A nanobody against the HicA toxin of Bradyrhizobium

The target was HicA, the toxin of a toxin-antitoxin pair: MHKQKKPAAELEEIVKQRIGAGDFKVTVHRNPETGWHATIYGRQPAEVHRCQIMAETVVAELCQHYDLAD

The starting nanobody was: QVQLVESGGGLVQAGGSLRLSCAASGAGYRIAAMTWFRQAPGKEREFVAAVVFGTDKPTYLPSVKGRFTISRDNAKNTVYLQMSSLKPEDTAVYYCGGIAIPRGGTGPLQEYWGQGTQVTVSS

This is the structural model for those sequences.
Amino acid sequence: MHKQKKPAAELEEIVKQRIGAGDFKVTVHRNPETGWHATIYGRQPAEVHRCQIMAETVVAELCQHYDLAD
Amino acid sequence: QVQLVESGGGLVQAGGSLRLSCAASGAGYRIAAMTWFRQAPGKEREFVAAVVFGTDKPTYLPSVKGRFTISRDNAKNTVYLQMSSLKPEDTAVYYCGGIAIPRGGTGPLQEYWGQGTQVTVSS
């Protein structure tokens, strides 16, 4: 199995681009179960939840190809 | 494109149960997650529940956790929201949402919404 390692900032940008425009921030963290995950921060709770679900959808795909670099 | 059709709403007494259904159909996209939001009159739309296909771990609004269950038919693009121990504050229009990935593309995810189904909980 060969996954490319990418720094957090690069993964954050990929996730942000796949979600699209909006007033939110993406932060990537290590996750023992999948290696890494993305968290959405923003001011409006409903938009944050919506974007969080989109982020989780993107990460489920990306984790097949990318790992978080140390 | 993708179409989402909700069903199962209605009038129910407090303490009762309802099961909402949402069926997704369409071509050119893969449905990768499905969600439920609700909106009561005069309030902002509120997240209720979601399931991202492939993770098998649903998420819930804290106030409905333990009372509502989202589930998926693995053979279909269909999700259900089983609602139990309903309260008058659960009264709202419930909207099904779908998150679609273009089959051949790397472009942004697309969101689709159903027409909504009314849930009314009387005391």

The site was mostly helical, with target residues I53, M54, T57 and V58 flanked by the charged R18, R50 and E61. Binder residues T35, F47, A50 and I99 converged on target I53, while binder L109 and E111 engaged target R18 and R50, respectively. Numbering is sequential along each chain and follows no antibody scheme. Nothing was assayed; all structures and effects on binding were model predictions.

The V52N/L109G mutant was dropped, with far weaker predicted binding than the starting reference. In CDR2, V52 had rested on target E56 and T57. In CDR3, L109 had made a backbone hydrogen bond with target R18 and packed against R18, M54, T57 and V58. No reliable pose emerged, plausibly because both substitutions removed nonpolar surface.

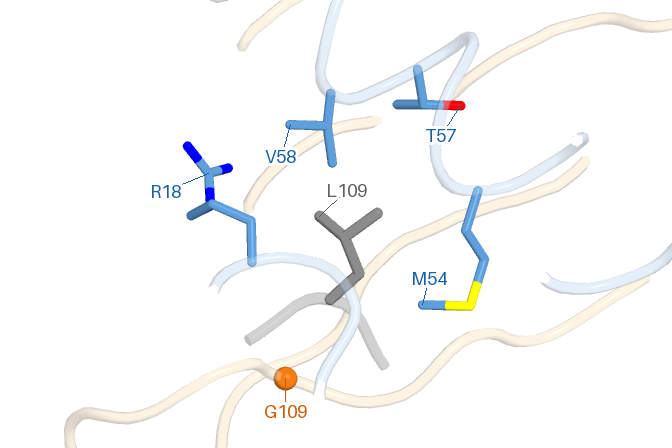
L109G is shown with the old side chain in gray, the new residue in orange and target R18, M54, T57 and V58 in blue. These views use one predicted model apiece and draw its polar contacts as dashes; some don't hold up in repeat predictions, and the text doesn't count them.

A32Y/G107W was expected to weaken binding greatly. A32 in CDR1 had grazed target T57, and the backbone of G107 in CDR3 had hydrogen-bonded to target R18. The mutant could not be placed with confidence, perhaps for lack of room for an aromatic ring.

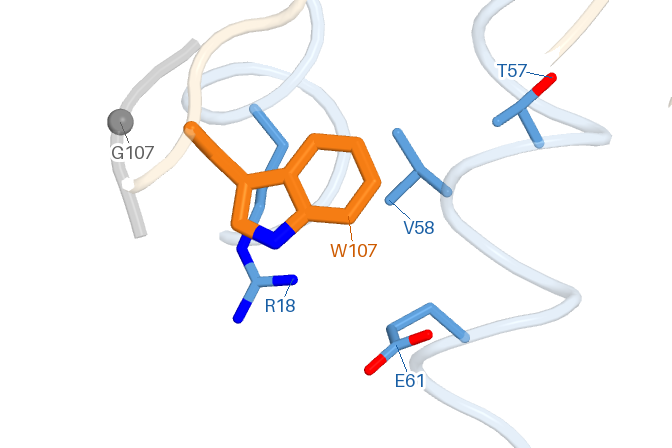
G107W is shown with target R18, T57, V58 and E61.

For A100V/I101S, in CDR3, predicted affinity improved, and the mutant became the reference. I101 had only brushed the target, whereas the smaller, polar serine hydrogen-bonded to target R18 and E61. The backbone of binder G105 also gained a bond to R18. Position 100 made no steady contact either way, although its contribution was not isolated.

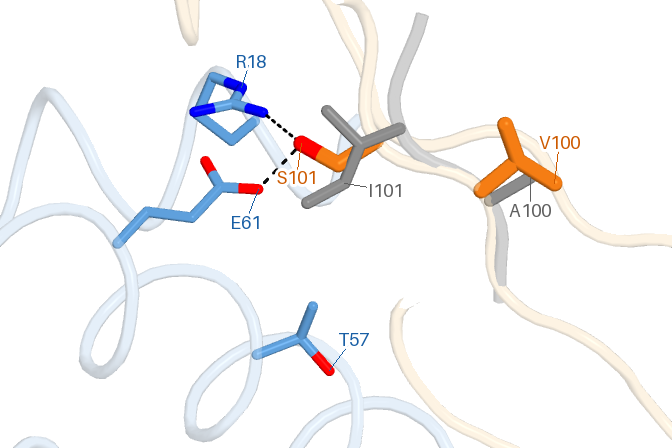
I101S and A100V are shown with target R18, T57 and E61.

The A32L/G105K mutant was rejected, as it was predicted to bind much worse. The longer L32 packed against target T57, but K105 in CDR3 lost the backbone bond to target R18. Binder S101 also lost both hydrogen bonds, and L109 left target T57. Which change mattered was unclear.

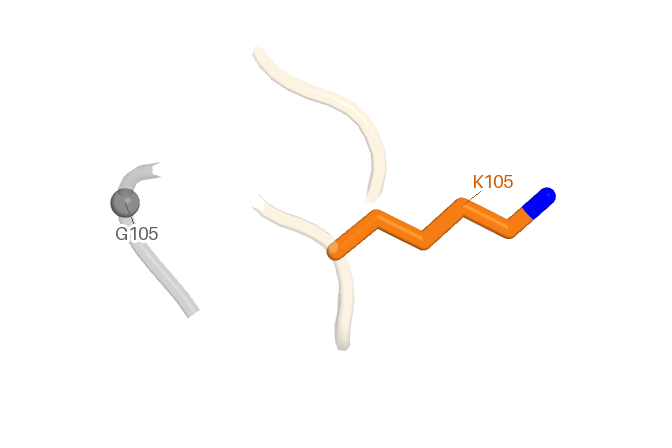
G105K is shown with the old binder laid onto the new pose and no target residue close enough to draw.

I99L/G107S/L109F was expected to weaken binding sharply. These CDR3 positions had covered target I53, M54, T57 and V58 and held R18 through their backbones. No dependable pose was found. Since positions 99 and 109 stayed hydrophobic, altered shape or the loss of glycine's flexibility may have been responsible.

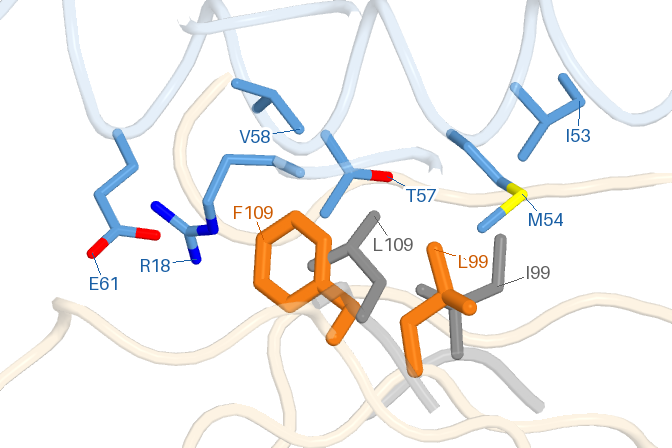
L109F and I99L are shown with target R18, I53, M54, T57, V58 and E61.

For I99V/S101D/L109N, predicted affinity declined steeply, and the pose was uncertain. Valine shortened a side chain that had lain on target I53 and M54, asparagine made the leucine contact polar, and aspartate put a negative charge where serine had bonded to target E61. Any of these could have contributed.

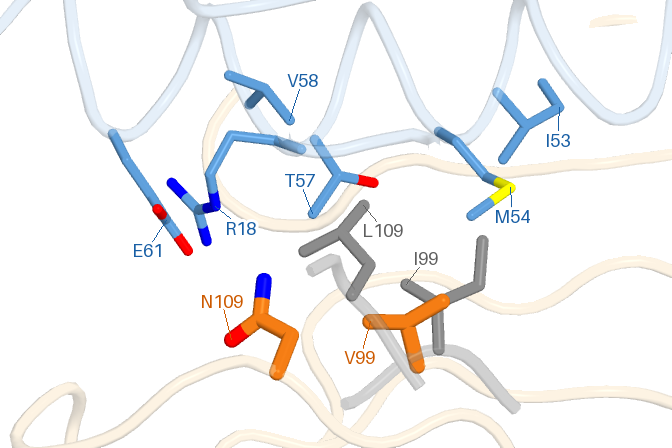
L109N and I99V are laid onto the earlier pose, with target R18, I53, M54, T57, V58 and E61.

The A32L/K57R mutant was set aside, with much poorer computed binding. L32 reached target T57 and E61, while binder position 57 in CDR2 made no steady contact as either residue. Binder S101 lost its bond to E61 and L109 its packing on T57, so the added contact came with losses nearby.

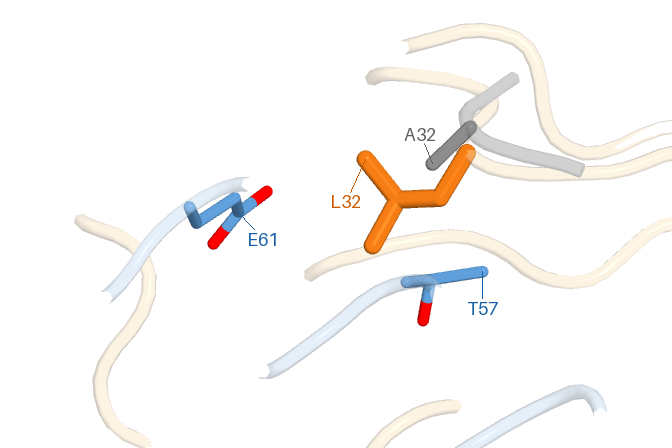
A32L is shown with target T57 and E61.

A32L/G54V/E111T was expected to improve binding, and all three substitutions were carried forward. L32 lay against target T57, and V54 in CDR2 skimmed target A60. In CDR3, E111 had formed a salt bridge with target R50 and touched M54; the shorter threonine hydrogen-bonded to R50 and still packed against it. Binder S101 and G105 lost their hydrogen bonds, which therefore seemed dispensable. A32L had appeared in two rejected mutants, suggesting that the accompanying substitutions made the difference.

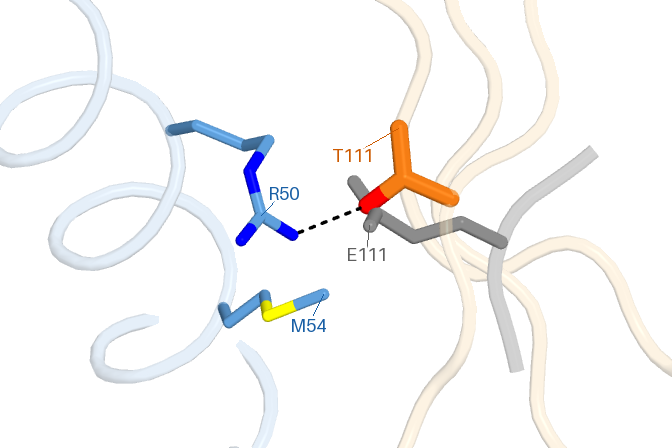
E111T is shown with target R50 and M54.

For I99L/T106L/T111D, all in CDR3, modelled affinity fell markedly, and no convincing complex formed. I99 had contacted target M54, T106 had lacked a steady partner, and T111 had held target R50. Aspartate could in principle pair with that arginine, but charge complementarity did not rescue this combination.

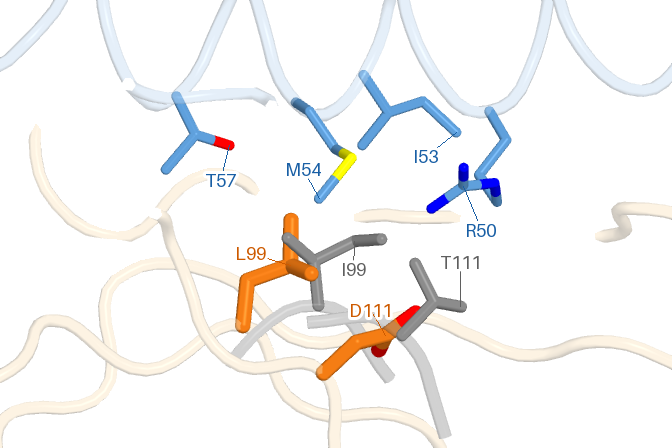
I99L and T111D are shown with target R50, I53, M54 and T57.

The L32A/S101K/L109F mutant was dropped for weaker predicted binding. A32 only grazed target T57, and K101 traded a slight contact with target R18 for one with E61. F109 kept the backbone bond and packed against target R18, T57 and V58, but no longer M54. Binder G105 regained its bond to R18, while T35 and T111 lost packing on target I53 and R50, suggesting a shifted fit.

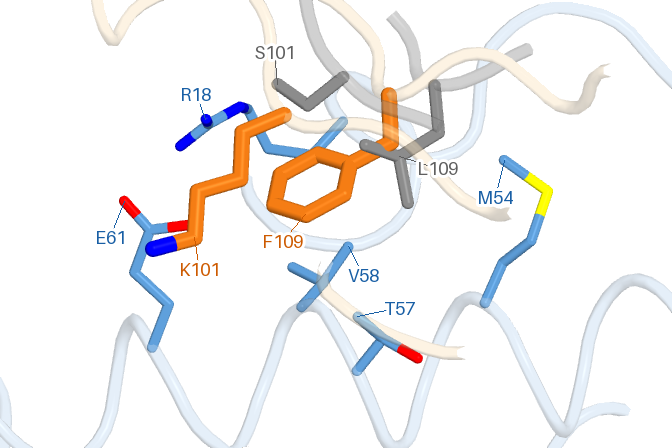
L109F and S101K are shown with target R18, M54, T57, V58 and E61.

R30Y/A33V/T35R, in CDR1, was expected to weaken binding severely. In the reference, R30 formed a salt bridge with target E61, A33 lightly touched target I53 and T57, and T35 sat against I53. The mutant had no trustworthy pose, possibly because tyrosine removed the charge pair or arginine crowded I53.

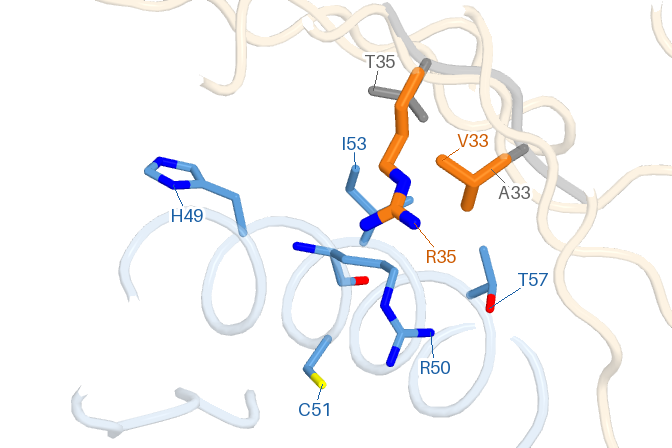
A33V and T35R are laid onto the earlier pose, with target H49, R50, C51, I53 and T57.

For Q110K/T111E, in CDR3, predicted affinity declined greatly. K110 lost a faint contact with target M54, but E111 recovered both its packing on M54 and the salt bridge to target R50, and binder V54 settled against target A60. The contacts did not explain the decline.

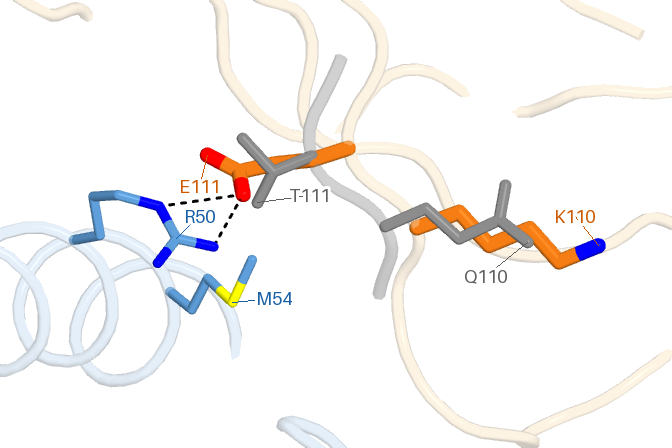
T111E and Q110K are shown with target R50 and M54.

The P108T/L109D mutant was discarded, with far worse predicted binding and an unresolved pose. P108 in CDR3 had skirted target Q17 through G20, and L109 had covered target M54 and V58. Burying a carboxylate there would probably be costly, and removing proline may have loosened the loop.

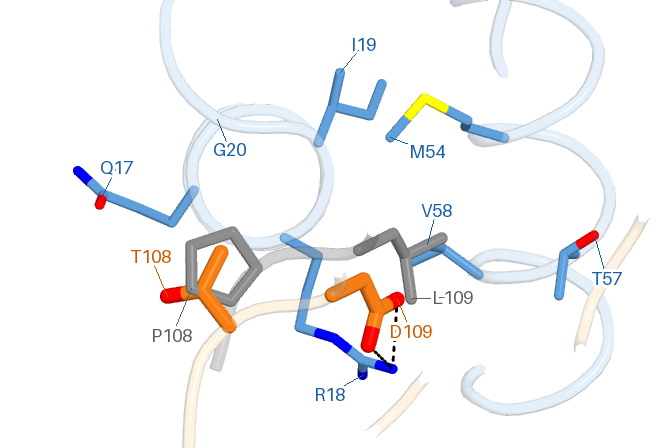
L109D and P108T are shown with target Q17 through G20, M54, T57 and V58.

T35E/L109F was expected to reduce binding substantially, and no secure placement was found. Glutamate introduced a charge where threonine had met target I53, while phenylalanine enlarged the side chain facing target M54 and V58. Either could have disturbed the nonpolar patch.

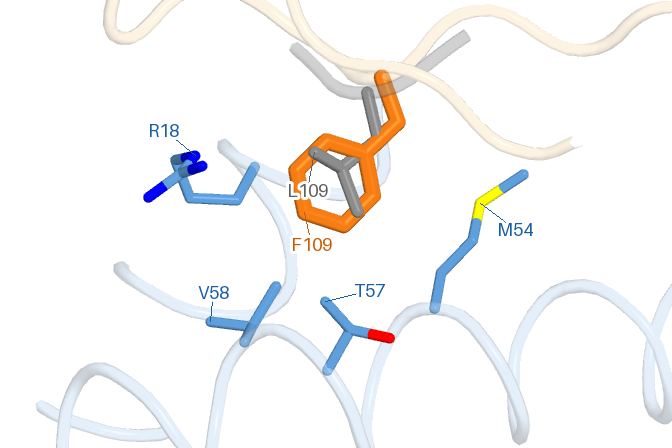
L109F is shown with target R18, M54, T57 and V58.

For V52D/P108Y/L109I, computed affinity dropped sharply, leaving the pose in doubt. V52 had lain against target E56 and T57, so aspartate may have been repelled by E56. Tyrosine added bulk near target R18, and isoleucine moved the branch point of the side chain that had fitted target M54 and V58.

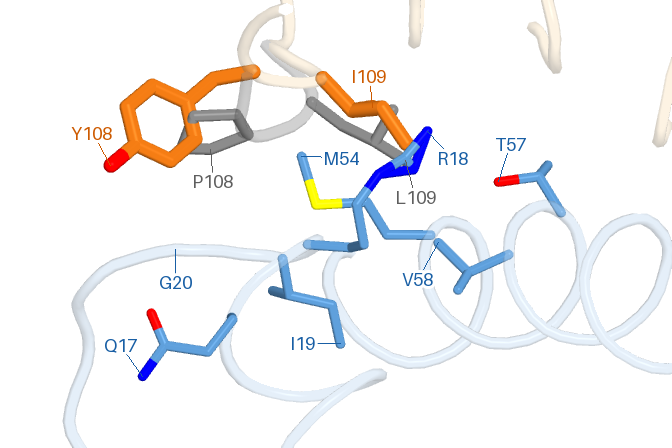
L109I and P108Y are laid onto the earlier pose, with target Q17 through G20, M54, T57 and V58.

The A50G/T55A/G105A mutant was rejected, being predicted to bind far less well. In CDR2, glycine removed the methyl group that had met target I53. Positions 55 and 105 lost slight contacts with target A60 and R18, and binder T111 stopped packing against target R50. The sparser packing may have accounted for the result.

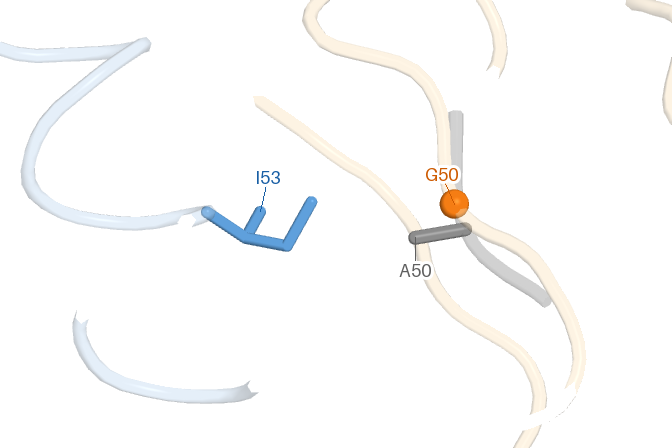
A50G is shown with target I53.

S101I/G105K was expected to improve binding, and the mutant became the reference. Both original CDR3 residues had grazed target R18, and neither replacement made a steady contact. Instead, binder T106 now packed against R18, which suggested an indirect effect through loop shape. G105K had earlier been part of a rejected mutant, so its context probably mattered.

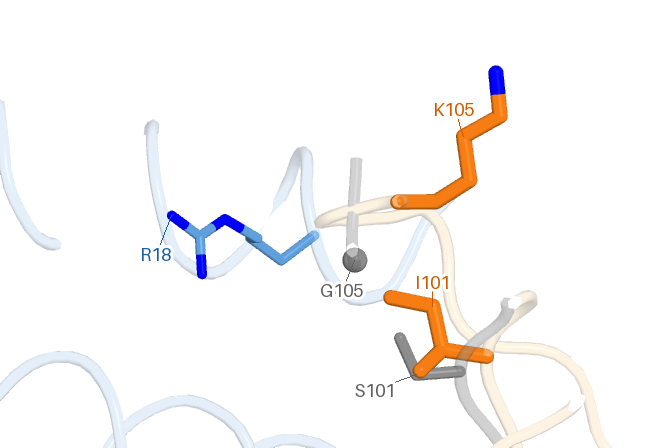
S101I and G105K are shown with target R18.

This last mutant was the best overall, with a confidently modelled interface and far better predicted binding than the start. It carried A32L/G54V/A100V/G105K/E111T, position 101 having returned to isoleucine.

Its sequence was: QVQLVESGGGLVQAGGSLRLSCAASGAGYRILAMTWFRQAPGKEREFVAAVVFVTDKPTYLPSVKGRFTISRDNAKNTVYLQMSSLKPEDTAVYYCGGIVIPRGKTGPLQTYWGQGTQVTVSS

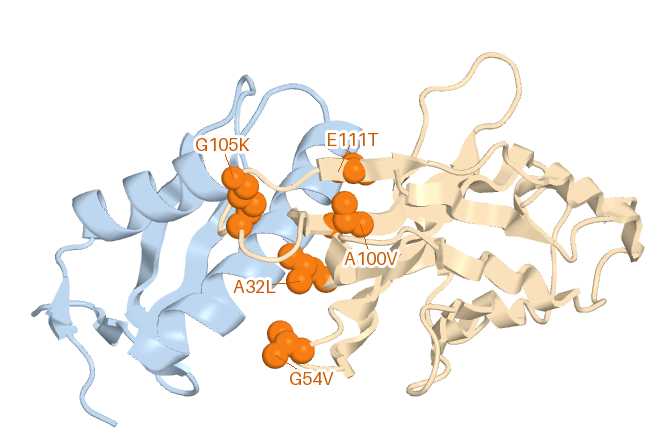
The final complex is shown with the target in pale blue, the binder in pale orange and side chains that differ from the start as orange spheres.

The predictions favored a close, largely nonpolar fit over the helical face. Binder T35, F47, A50 and I99 surrounded target I53, and binder L32 and V52 lay on target T57. Binder L109 covered target M54 and V58 while its backbone bonded to R18. At the rim, binder R30 paired with target E61, binder T106 rested on R18, and the binder's aromatic F37 and small, polar T111 met target R50, where a salt bridge appeared unnecessary.

The predictions disfavored mutants that put charge at binder positions 35, 52 or 109, enlarged G107, trimmed A50, or replaced I99 or L109, even with similar hydrophobic residues. Because substitutions always came in groups, each of these preferences remained an inference. Overall, preserving the central packing seemed to matter more for predicted binding than adding polar bonds around it.